# Designing an antibody Fv against a TrmB-domain protein

The starting design is an antibody Fv modelled against the transcription regulator TrmB N-terminal domain-containing protein from Halobacteriales, or possibly one domain of it.

Target sequence: MNMAENDRERERNEGGEYVQERKPEDALAAMDPGEPYMTSEVANALDWPRRSTYTVLDHLAEDGKIRKKKPEARRVIWIRPE

Starting design: VH: QVQLVESGPEMRKPGESLKISCKTSGYSFTDHPIAWVRQLPGKGLQWMGIIDPSDGSTRYHPSVQGHVTMSTDSSLTTAYLQWSSLKASDTGIYYCARLLGNKKTGIGARSWGQGTLVTVSS VL: DIQLTQSPDSLAVSLGERATINCKSSQSLYDSSRGVSLLAWYQHKSGQPPKLLFFWASFRASGVSDRFSGSGSGTDFTLTIDNLQAEDVALYYCQHLLGKPYNFGQGTKLEIK

This is the structural model for those sequences.
């Protein structure tokens, strides 16, 4: 049986080893409460790819853990509540 | 929690010197610039300038350039505002404020000191 | 330098009604890198430090009632207070943060009619 999260198969680094799973709580910890962040700012703080960071942040926003705000169609700002 | 605690009220005569302080806690001091904002009697808020604790760089509003000096002491996590020669027109309330964001510009200040009353009269 | 002009200088509004405060900038405050205008609103009550209400024109700061709203972009901005309450009596300021000096508007005094 494929795992329920088949698209969550772990990445491999250049040496063929599995990369640590990217945890939502680490993204929260990288954000100061009440401060706004672009996806690239969180990604840089965690040394994560931007796309992976967006996915984690979007999930956190869907869970109500952070706010997602779009000042423009192609701009997303994330805010961790206090 | 982020706190900014300013030094107490000051009374001075014109021509005297003064150094007031803003002790910070609850965050990494060098990651956030400190602004000074004043309110003179009967006037609104006036931005006086900003200091970046990471390198000591400053920018002053032209109206106070050359009249005040801003500085920091990172070991004490404290920002300072000082005058070498006070004027009666310096009477007012002086606030320190921490800007939001780690060196991000364009965001106002959520964390403020309670204000220092400076009274300059003969 | 960028100048901010608020209007009106003062206003009196009945409890439960809407107060509207405008701020106009001499230059556009738009920041294309984030897609926001670099304008903050503050409430300043006697004996207290200023309280941040909004940053980037419309982003609500923590602890600010949903009766308050910030809107506008570029050069024209509005702070709106719905269902006015006695505790809203204060001075209100806009501030730009596009380039130093980060000037405030002259302030707007809000009173209960």
């Amino acid at each position: 049986m494929n795992m329920a999260e088949n698209d969550r198969e772990r990445e491999r680094n250049e040496g063929g080893e599995y990369v640590q799973e990217r945890k939502p709580e680490d993204a929260l910890a990288a954000m100061d409460p009440g401060e706004p962040y672009m996806t690239s700012e969180v990604a840089n703080a965690l040394d994560w790819p931007r796309r992976s960071t967006y996915t984690v942040l979007d999930h956190l926003a869907e869970d109500g853990k952070i706010r997602k705000k779009k000042p423009e169609a192609r701009r997303v700002i994330w805010i961790r509540p206090e | 929690q982020v706190q900014l605690v300013e030094s107490g009220p000051e009374m001075r005569k014109p021509g005297e010197s003064l150094k007031i302080s803003c002790k910070t806690s609850g965050y990494s001091f060098t990651d956030h610039p400190i602004a000074w904002v004043r309110q003179l009697p009967g006037k609104g808020l006036q931005w006086m300038g900003i200091i970046d604790p990471s390198d000591g760089s400053t920018r002053y509003h032209p109206s106070v350039q050359g009249h005040v000096t801003m500085s920091t002491d990172s070991s004490l996590t404290t920002a300072y505002l000082q005058w070498s020669s006070l004027k009666a027109s310096d009477t007012g309330i002086y606030y320190c404020a921490r800007l939001l964001g780690n060196k991000k510009t364009g965001i106002g200040a959520r964390s403020w000191g309670q204000g220092t009353l400076v009274t300059v009269s003969s | 330098d960028i100048q901010l002009t608020q209007s009106p200088d003062s206003l009196a509004v009945s409890l439960g009604e809407r107060a509207t405060i405008n701020c106009k900038s001499s230059q556009s405050l738009y920041d294309s890198s984030r897609g926001v205008s670099l304008l903050a609103w503050y409430q300043h009550k006697s004996g207290q430090p200023p309280k941040l209400l909004f940053f980037w024109a419309s982003f609500r700061a923590s602890g600010v009632s949903d009766r308050f709203s910030g809107s506008g972009s570029g050069t024209d901005f509005t702070l709106t207070i719905d269902n006015l309450q006695a505790e809203d009596v204060a001075l209100y300021y806009c501030q730009h943060l596009l380039g130093k000096p980060y000037n405030f508007g002259q302030g707007t005094k809000l009173e209960i009619k």

Numbering runs sequentially along each chain, and binder residues are labelled heavy or light. All structures are computed, and every statement about binding is a prediction from a modelled interface, not a measurement.

CDR-H3 lies along a target loop. Heavy Arg98 forms a salt bridge with target Glu35, which heavy Leu100 and Gly101 also contact, and heavy Ile107 rests on target Pro36. Heavy Lys104 and Arg110 pair with target Glu41 and Glu82, respectively.

CDR-L1 hydrogen-bonds to target Glu72 and Arg75 in the loop between two strands. From CDR-L2, light Trp56 covers target Pro36 and Ile77, while light Phe59 lies across target Lys69, Pro71, Ile77 and Ile79.

Each trial mutates the parent sequence, meaning the best design so far, and is compared with it.

## CDR-H3 and the neighboring light-chain loops

Trial 1. With heavy K104Y/light R34W, the predicted association with the target deteriorates. Heavy Lys104 and light Arg34 both form salt bridges with Glu41 in a target helix, and the lysine also contacts target Tyr37 and the backbone of Pro36. Aromatic rings cannot replace those charges, and the variant has no reliable pose. Losing both partners of the glutamate may be the cause, but the effects of the mutations cannot be separated.

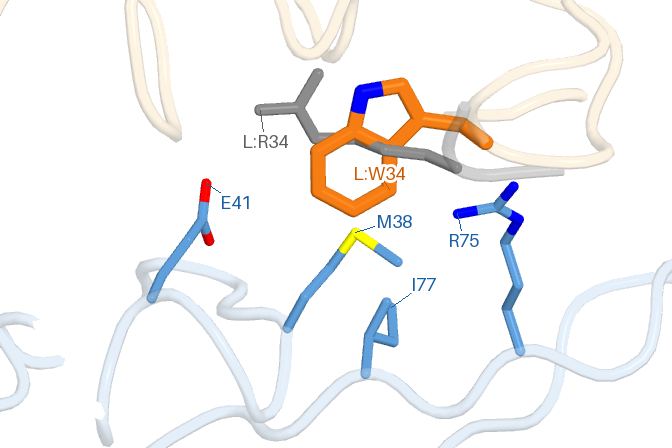
Light R34W near target Met38, Glu41, Arg75 and Ile77, with the old side chain gray, the new one orange and target residues blue. In every panel, a dashed line is a polar contact in that particular model; the discussion ignores those that don't recur across predictions.

Trial 2. In the heavy L100R variant, predicted recognition of the target is far poorer. Heavy Leu100 rests against target Glu35, so arginine might seem a natural replacement, yet the model cannot place the variant with confidence. Heavy Arg98 already pairs with that glutamate, and another long, charged side chain may crowd the base of CDR-H3.

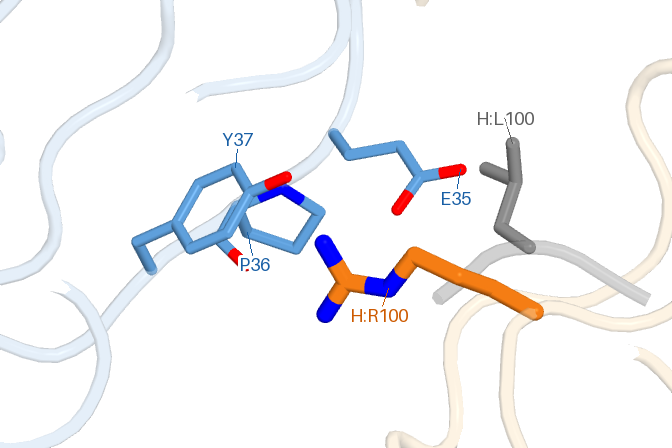
Heavy L100R beside target Glu35, Pro36 and Tyr37, with the variant superimposed on the parent's pose.

Trial 3. The predicted affinity conferred by light S33K/R60N exceeds that of the parent sequence. In CDR-L1, light Lys33 keeps the backbone hydrogen bond that serine makes with target Arg75. In CDR-L2, light Arg60 only grazes Arg67 on a target strand, whereas asparagine hydrogen-bonds to it through both backbone and side chain. Exchanging a like charge for a neutral polar partner plausibly helps, although neither mutation is tested alone. Both are carried forward.

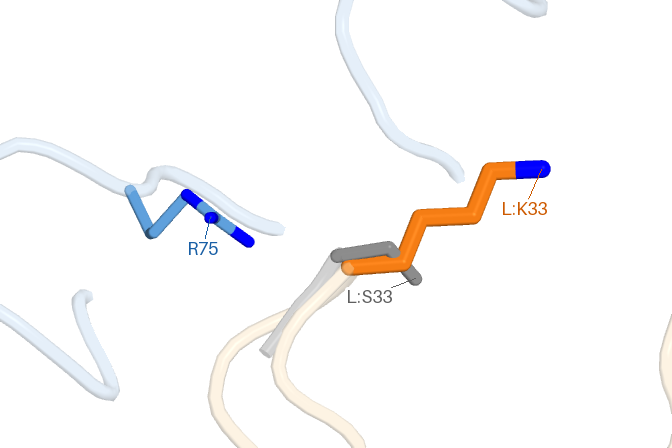
Light S33K beside target Arg75.

Trial 4. Under heavy K104H, the predicted affinity hardly moves. Histidine makes no lasting contact with the target, giving up the lysine's interactions with target Pro36, Tyr37 and Glu41. These evidently matter little in this parent, perhaps because light Arg34 remains available to the glutamate. The parent keeps its lysine.

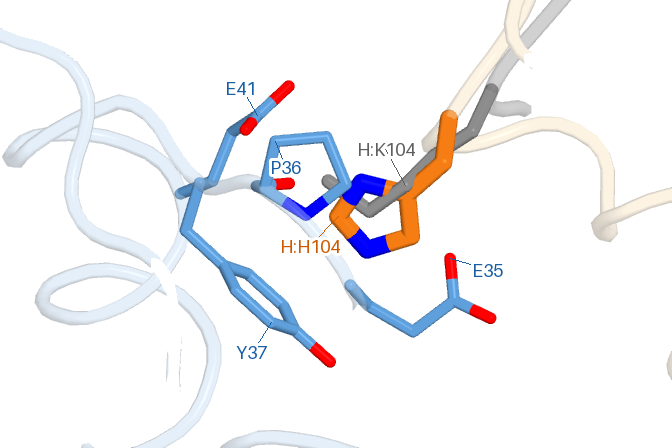
Heavy K104H near target Glu35, Pro36, Tyr37 and Glu41.

Trial 5. Heavy N102K has essentially no effect on predicted binding. The asparagine in CDR-H3 has no stable partner, while lysine reaches target Asp32, lying against it and forming a salt bridge. Meanwhile, heavy Lys104 loses its hydrogen bond to the backbone of target Pro36. The changes may offset each other, or the new bridge may simply be worth little. The mutation is not adopted here.

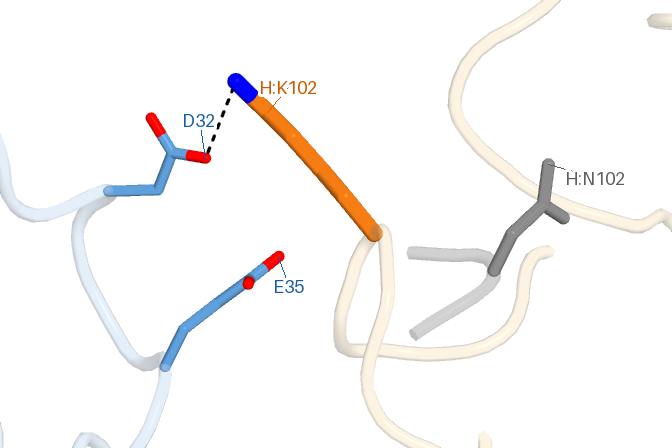
Heavy N102K near target Asp32 and Glu35, with the parent binder superimposed on the new pose.

Trial 6. With heavy K104L/light Y30F, the modelled association deteriorates sharply, and no dependable pose emerges. Leucine removes the charge facing target Glu41, and phenylalanine lacks the hydroxyl with which light Tyr30 bonds to target Glu72. Since histidine is tolerated at heavy 104, suspicion falls on the missing hydroxyl, though leucine may be disruptive in its own way.

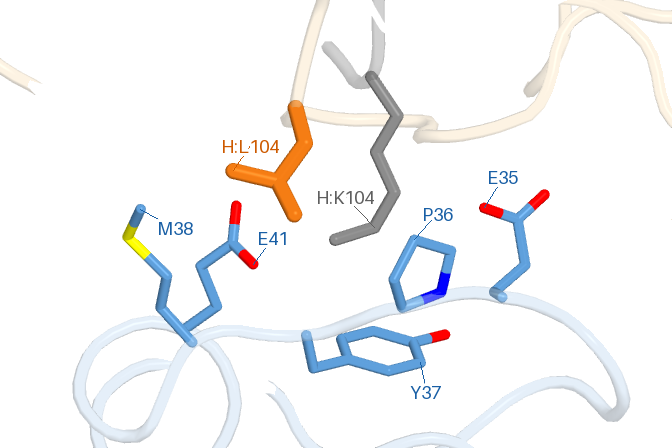
Heavy K104L near target Glu35, Pro36, Tyr37, Met38 and Glu41.

## CDR-L2 and the target's strands

Trial 7. In the light F59V variant, predicted recognition is poorer. Valine still touches target Pro71 and Ile77 but loses the phenylalanine's contacts with target Lys69 and Ile79. Nearby contacts rearrange too. Light Ser73 replaces light Tyr30 at target Glu72, light Arg34 replaces light Ser32 at target Arg75, and light Trp56 replaces light Arg34 at target Met38. A small branched side chain seems unable to cover the strand surface as a flat ring does.

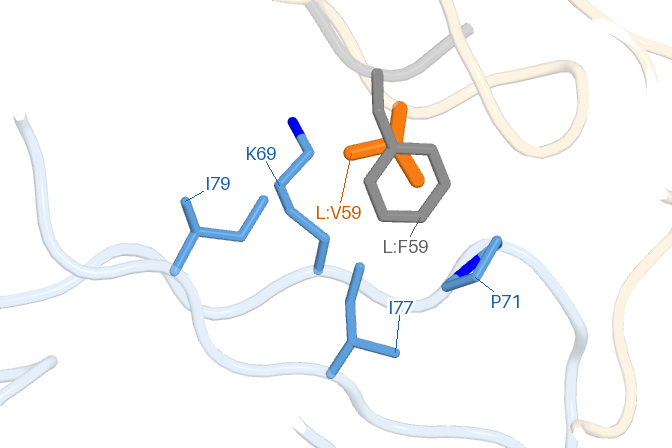
Light F59V against target Lys69, Pro71, Ile77 and Ile79.

Trial 8. The affinity predicted for light F55W surpasses that of the parent sequence. This framework position, just before CDR-L2, sits on target Pro36. Tryptophan keeps that contact and extends to target Ile79, probably burying more nonpolar surface between loop and strand. The gain comes even though heavy Leu100 leaves target Glu35 and heavy Lys104 leaves target Tyr37. Light Trp55 joins the parent sequence.

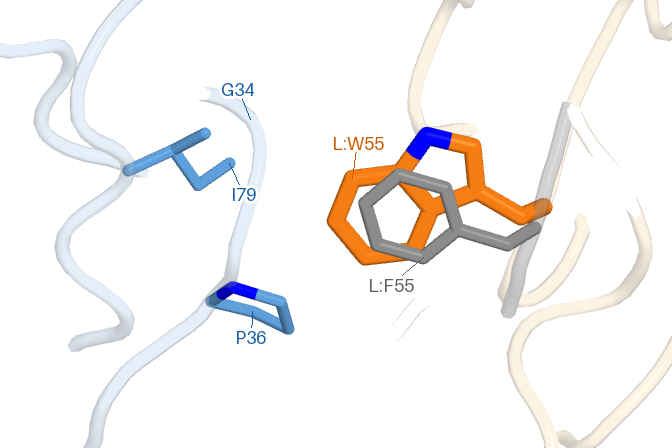
Light F55W near target Gly34, Pro36 and Ile79.

## The acidic loop and the strand surface

Trial 9. Under heavy H32Y/G101D, the predicted affinity moves steeply downward. In this parent, heavy His32 of CDR-H1 and heavy Gly101 of CDR-H3 only brush target Glu35. The tyrosine makes glancing contact with target Asp32 and Glu35, and the aspartate finds no stable partner. Elsewhere, light Asn60 loses its hydrogen bonds to target Arg67. A negative charge beside an acidic loop could shift the whole Fv, but the tyrosine may share responsibility.

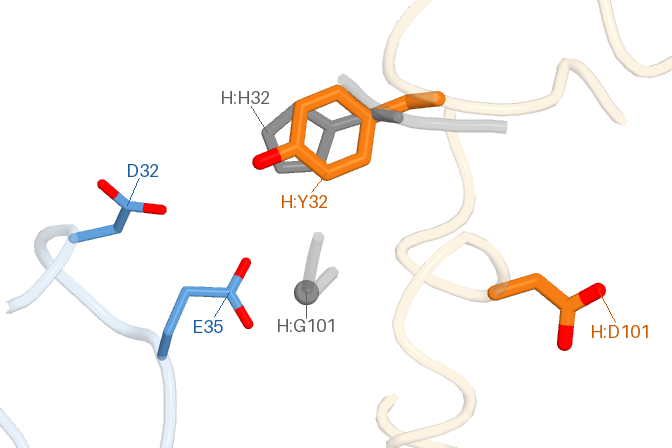
Heavy H32Y/G101D near target Asp32 and Glu35.

Trial 10. Heavy K104L/light F59L is strongly unfavorable for predicted binding, and the pose becomes uncertain. Heavy Lys104 has no persistent target contact in this parent, whereas light Phe59 still spans target Lys69, Pro71, Ile77 and Ile79. Loss of the ring is therefore the likelier explanation, though this pair cannot establish it.

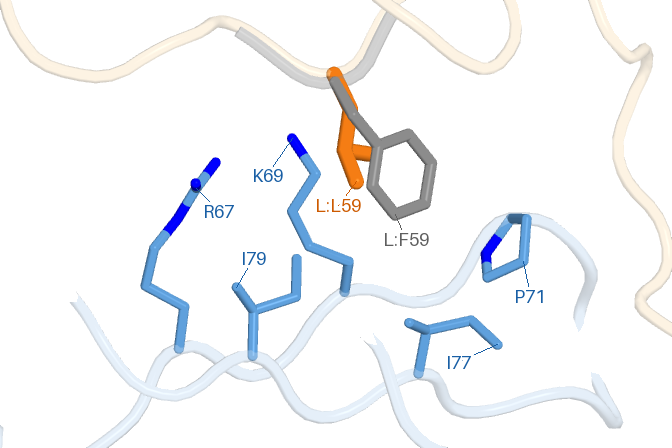
Light F59L near target Arg67, Lys69, Pro71, Ile77 and Ile79, with the variant superimposed on the parent's pose.

Trial 11. With light S62G, the computed association weakens greatly, leaving no trustworthy pose. Light Ser62 makes only marginal contact with target Glu82, so the contacts do not explain a loss this large. Glycine may loosen the end of CDR-L2, which presents light Phe59 and Asn60 to the target.

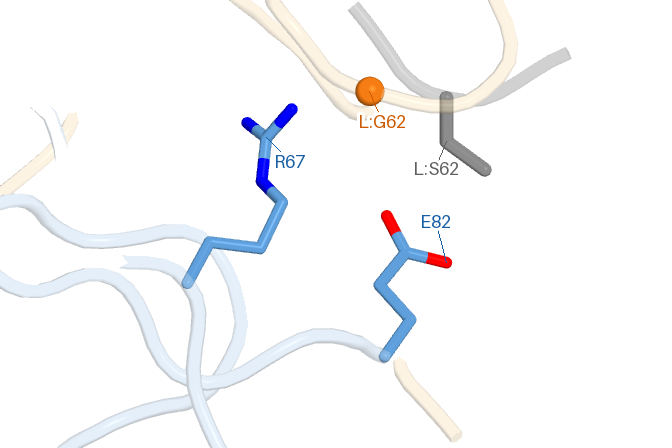
Light S62G near target Arg67 and Glu82.

## CDR-L1 and the adjoining contacts

Trial 12. In the light R34W variant, predicted recognition is better. The arginine lies against target Met38 and Ile77 and pairs with target Glu41. Tryptophan gives up the salt bridge but keeps the nonpolar contacts, extends to target Pro36 and Tyr37, and makes a backbone hydrogen bond with target Arg75. Heavy Lys104 also comes to rest on target Pro36. Broad coverage of this patch appears to be worth more than the charge pair, and the mutation is kept.

The same mutation is part of the unfavorable pair in trial 1. Either heavy K104Y causes that loss, or the tryptophan depends on the mutations acquired since.

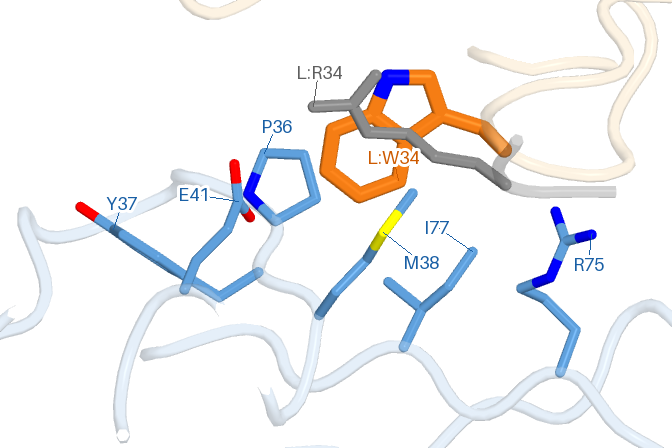
Light R34W among target Pro36, Tyr37, Met38, Glu41, Arg75 and Ile77.

Trial 13. The predicted affinity conferred by light Y30W/F59H trails far behind that of the parent sequence, and the complex is not modelled with confidence. Tryptophan removes the hydroxyl that bonds to target Glu72. Histidine puts a smaller, more polar ring where light Phe59 covers target Lys69, Ile77 and Ile79. Either change could account for the loss.

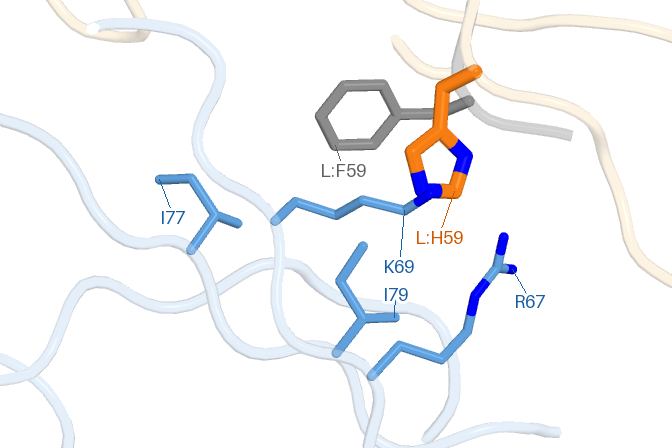
Light F59H near target Arg67, Lys69, Ile77 and Ile79.

## CDR-H3 and CDR-L2

Trial 14. Under heavy G101S/N102K, the predicted affinity moves upward. Neither parent residue holds a stable target contact. Heavy Ser101 lightly touches target Glu35, while heavy Lys102 forms a salt bridge with target Asp32 and a backbone hydrogen bond with Glu35. Because N102K alone is neutral in trial 5, the serine may help position the lysine, or the altered light chain may now let it contribute. Both mutations are retained.

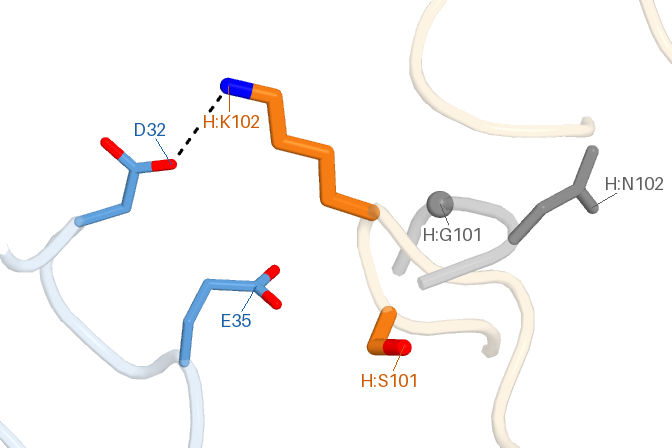
Heavy G101S/N102K near target Asp32 and Glu35, with the parent binder superimposed on the new pose.

Trial 15. Light F59L is highly unfavorable in the prediction. Leucine keeps the contact with target Lys69 but loses target Ile77 and Ile79. This mutation alone could thus account for the result of trial 10. Together with the valine variant, it suggests that the site needs the breadth of the aromatic ring as well as its hydrophobicity.

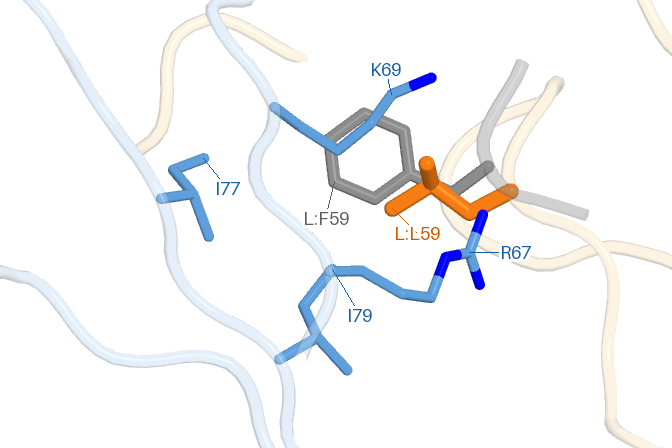
Light F59L near target Arg67, Lys69, Ile77 and Ile79.

## The resulting interface

The best design comes from trial 14 and carries heavy G101S/N102K and light S33K/R34W/F55W/R60N. It is predicted to bind far better than the starting design, and its interface is modelled with confidence.

Final design: VH: QVQLVESGPEMRKPGESLKISCKTSGYSFTDHPIAWVRQLPGKGLQWMGIIDPSDGSTRYHPSVQGHVTMSTDSSLTTAYLQWSSLKASDTGIYYCARLLSKKKTGIGARSWGQGTLVTVSS VL: DIQLTQSPDSLAVSLGERATINCKSSQSLYDSKWGVSLLAWYQHKSGQPPKLLFWWASFNASGVSDRFSGSGSGTDFTLTIDNLQAEDVALYYCQHLLGKPYNFGQGTKLEIK

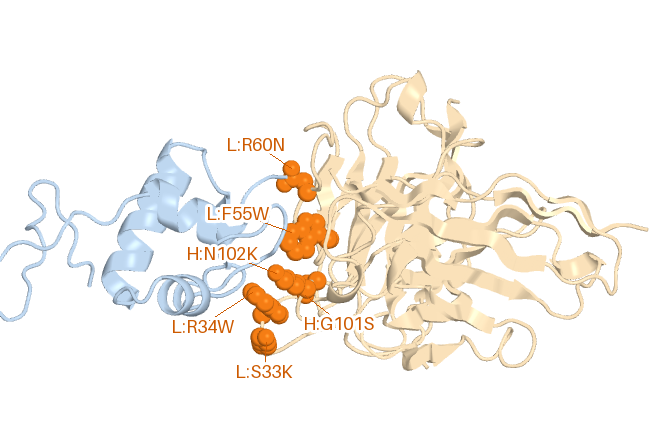
The whole final complex, with the target pale blue, the binder pale orange and side chains that differ from the start shown as orange spheres.

The predictions favor broad aromatic side chains over the nonpolar surface formed by target Pro36, Met38, Ile77 and Ile79. Tryptophan at light 34 and 55 and phenylalanine at light 59 have the clearest support, since single mutations test each position. Light Trp56 and heavy Ile107 complete this cover but are untested.

Around that core, the favored design matches the target's polar groups. Heavy Lys102, Lys103 and Arg110 pair with target Asp32, Glu41 and Glu82, respectively. Light Asn60 offers target Arg67 a neutral partner, light Tyr30 bonds to target Glu72, and CDR-L1 makes backbone hydrogen bonds with target Arg75. Salt bridges alone are a poor guide, since adding or removing one can leave predicted affinity unchanged.

The predictions argue against valine or leucine at light 59, arginine at heavy 100 and glycine at light 62. Less certainly, because the evidence comes from paired mutations, they also discourage removing the hydroxyl of light Tyr30 or placing a negative charge at heavy 101 beside the target's acidic loop.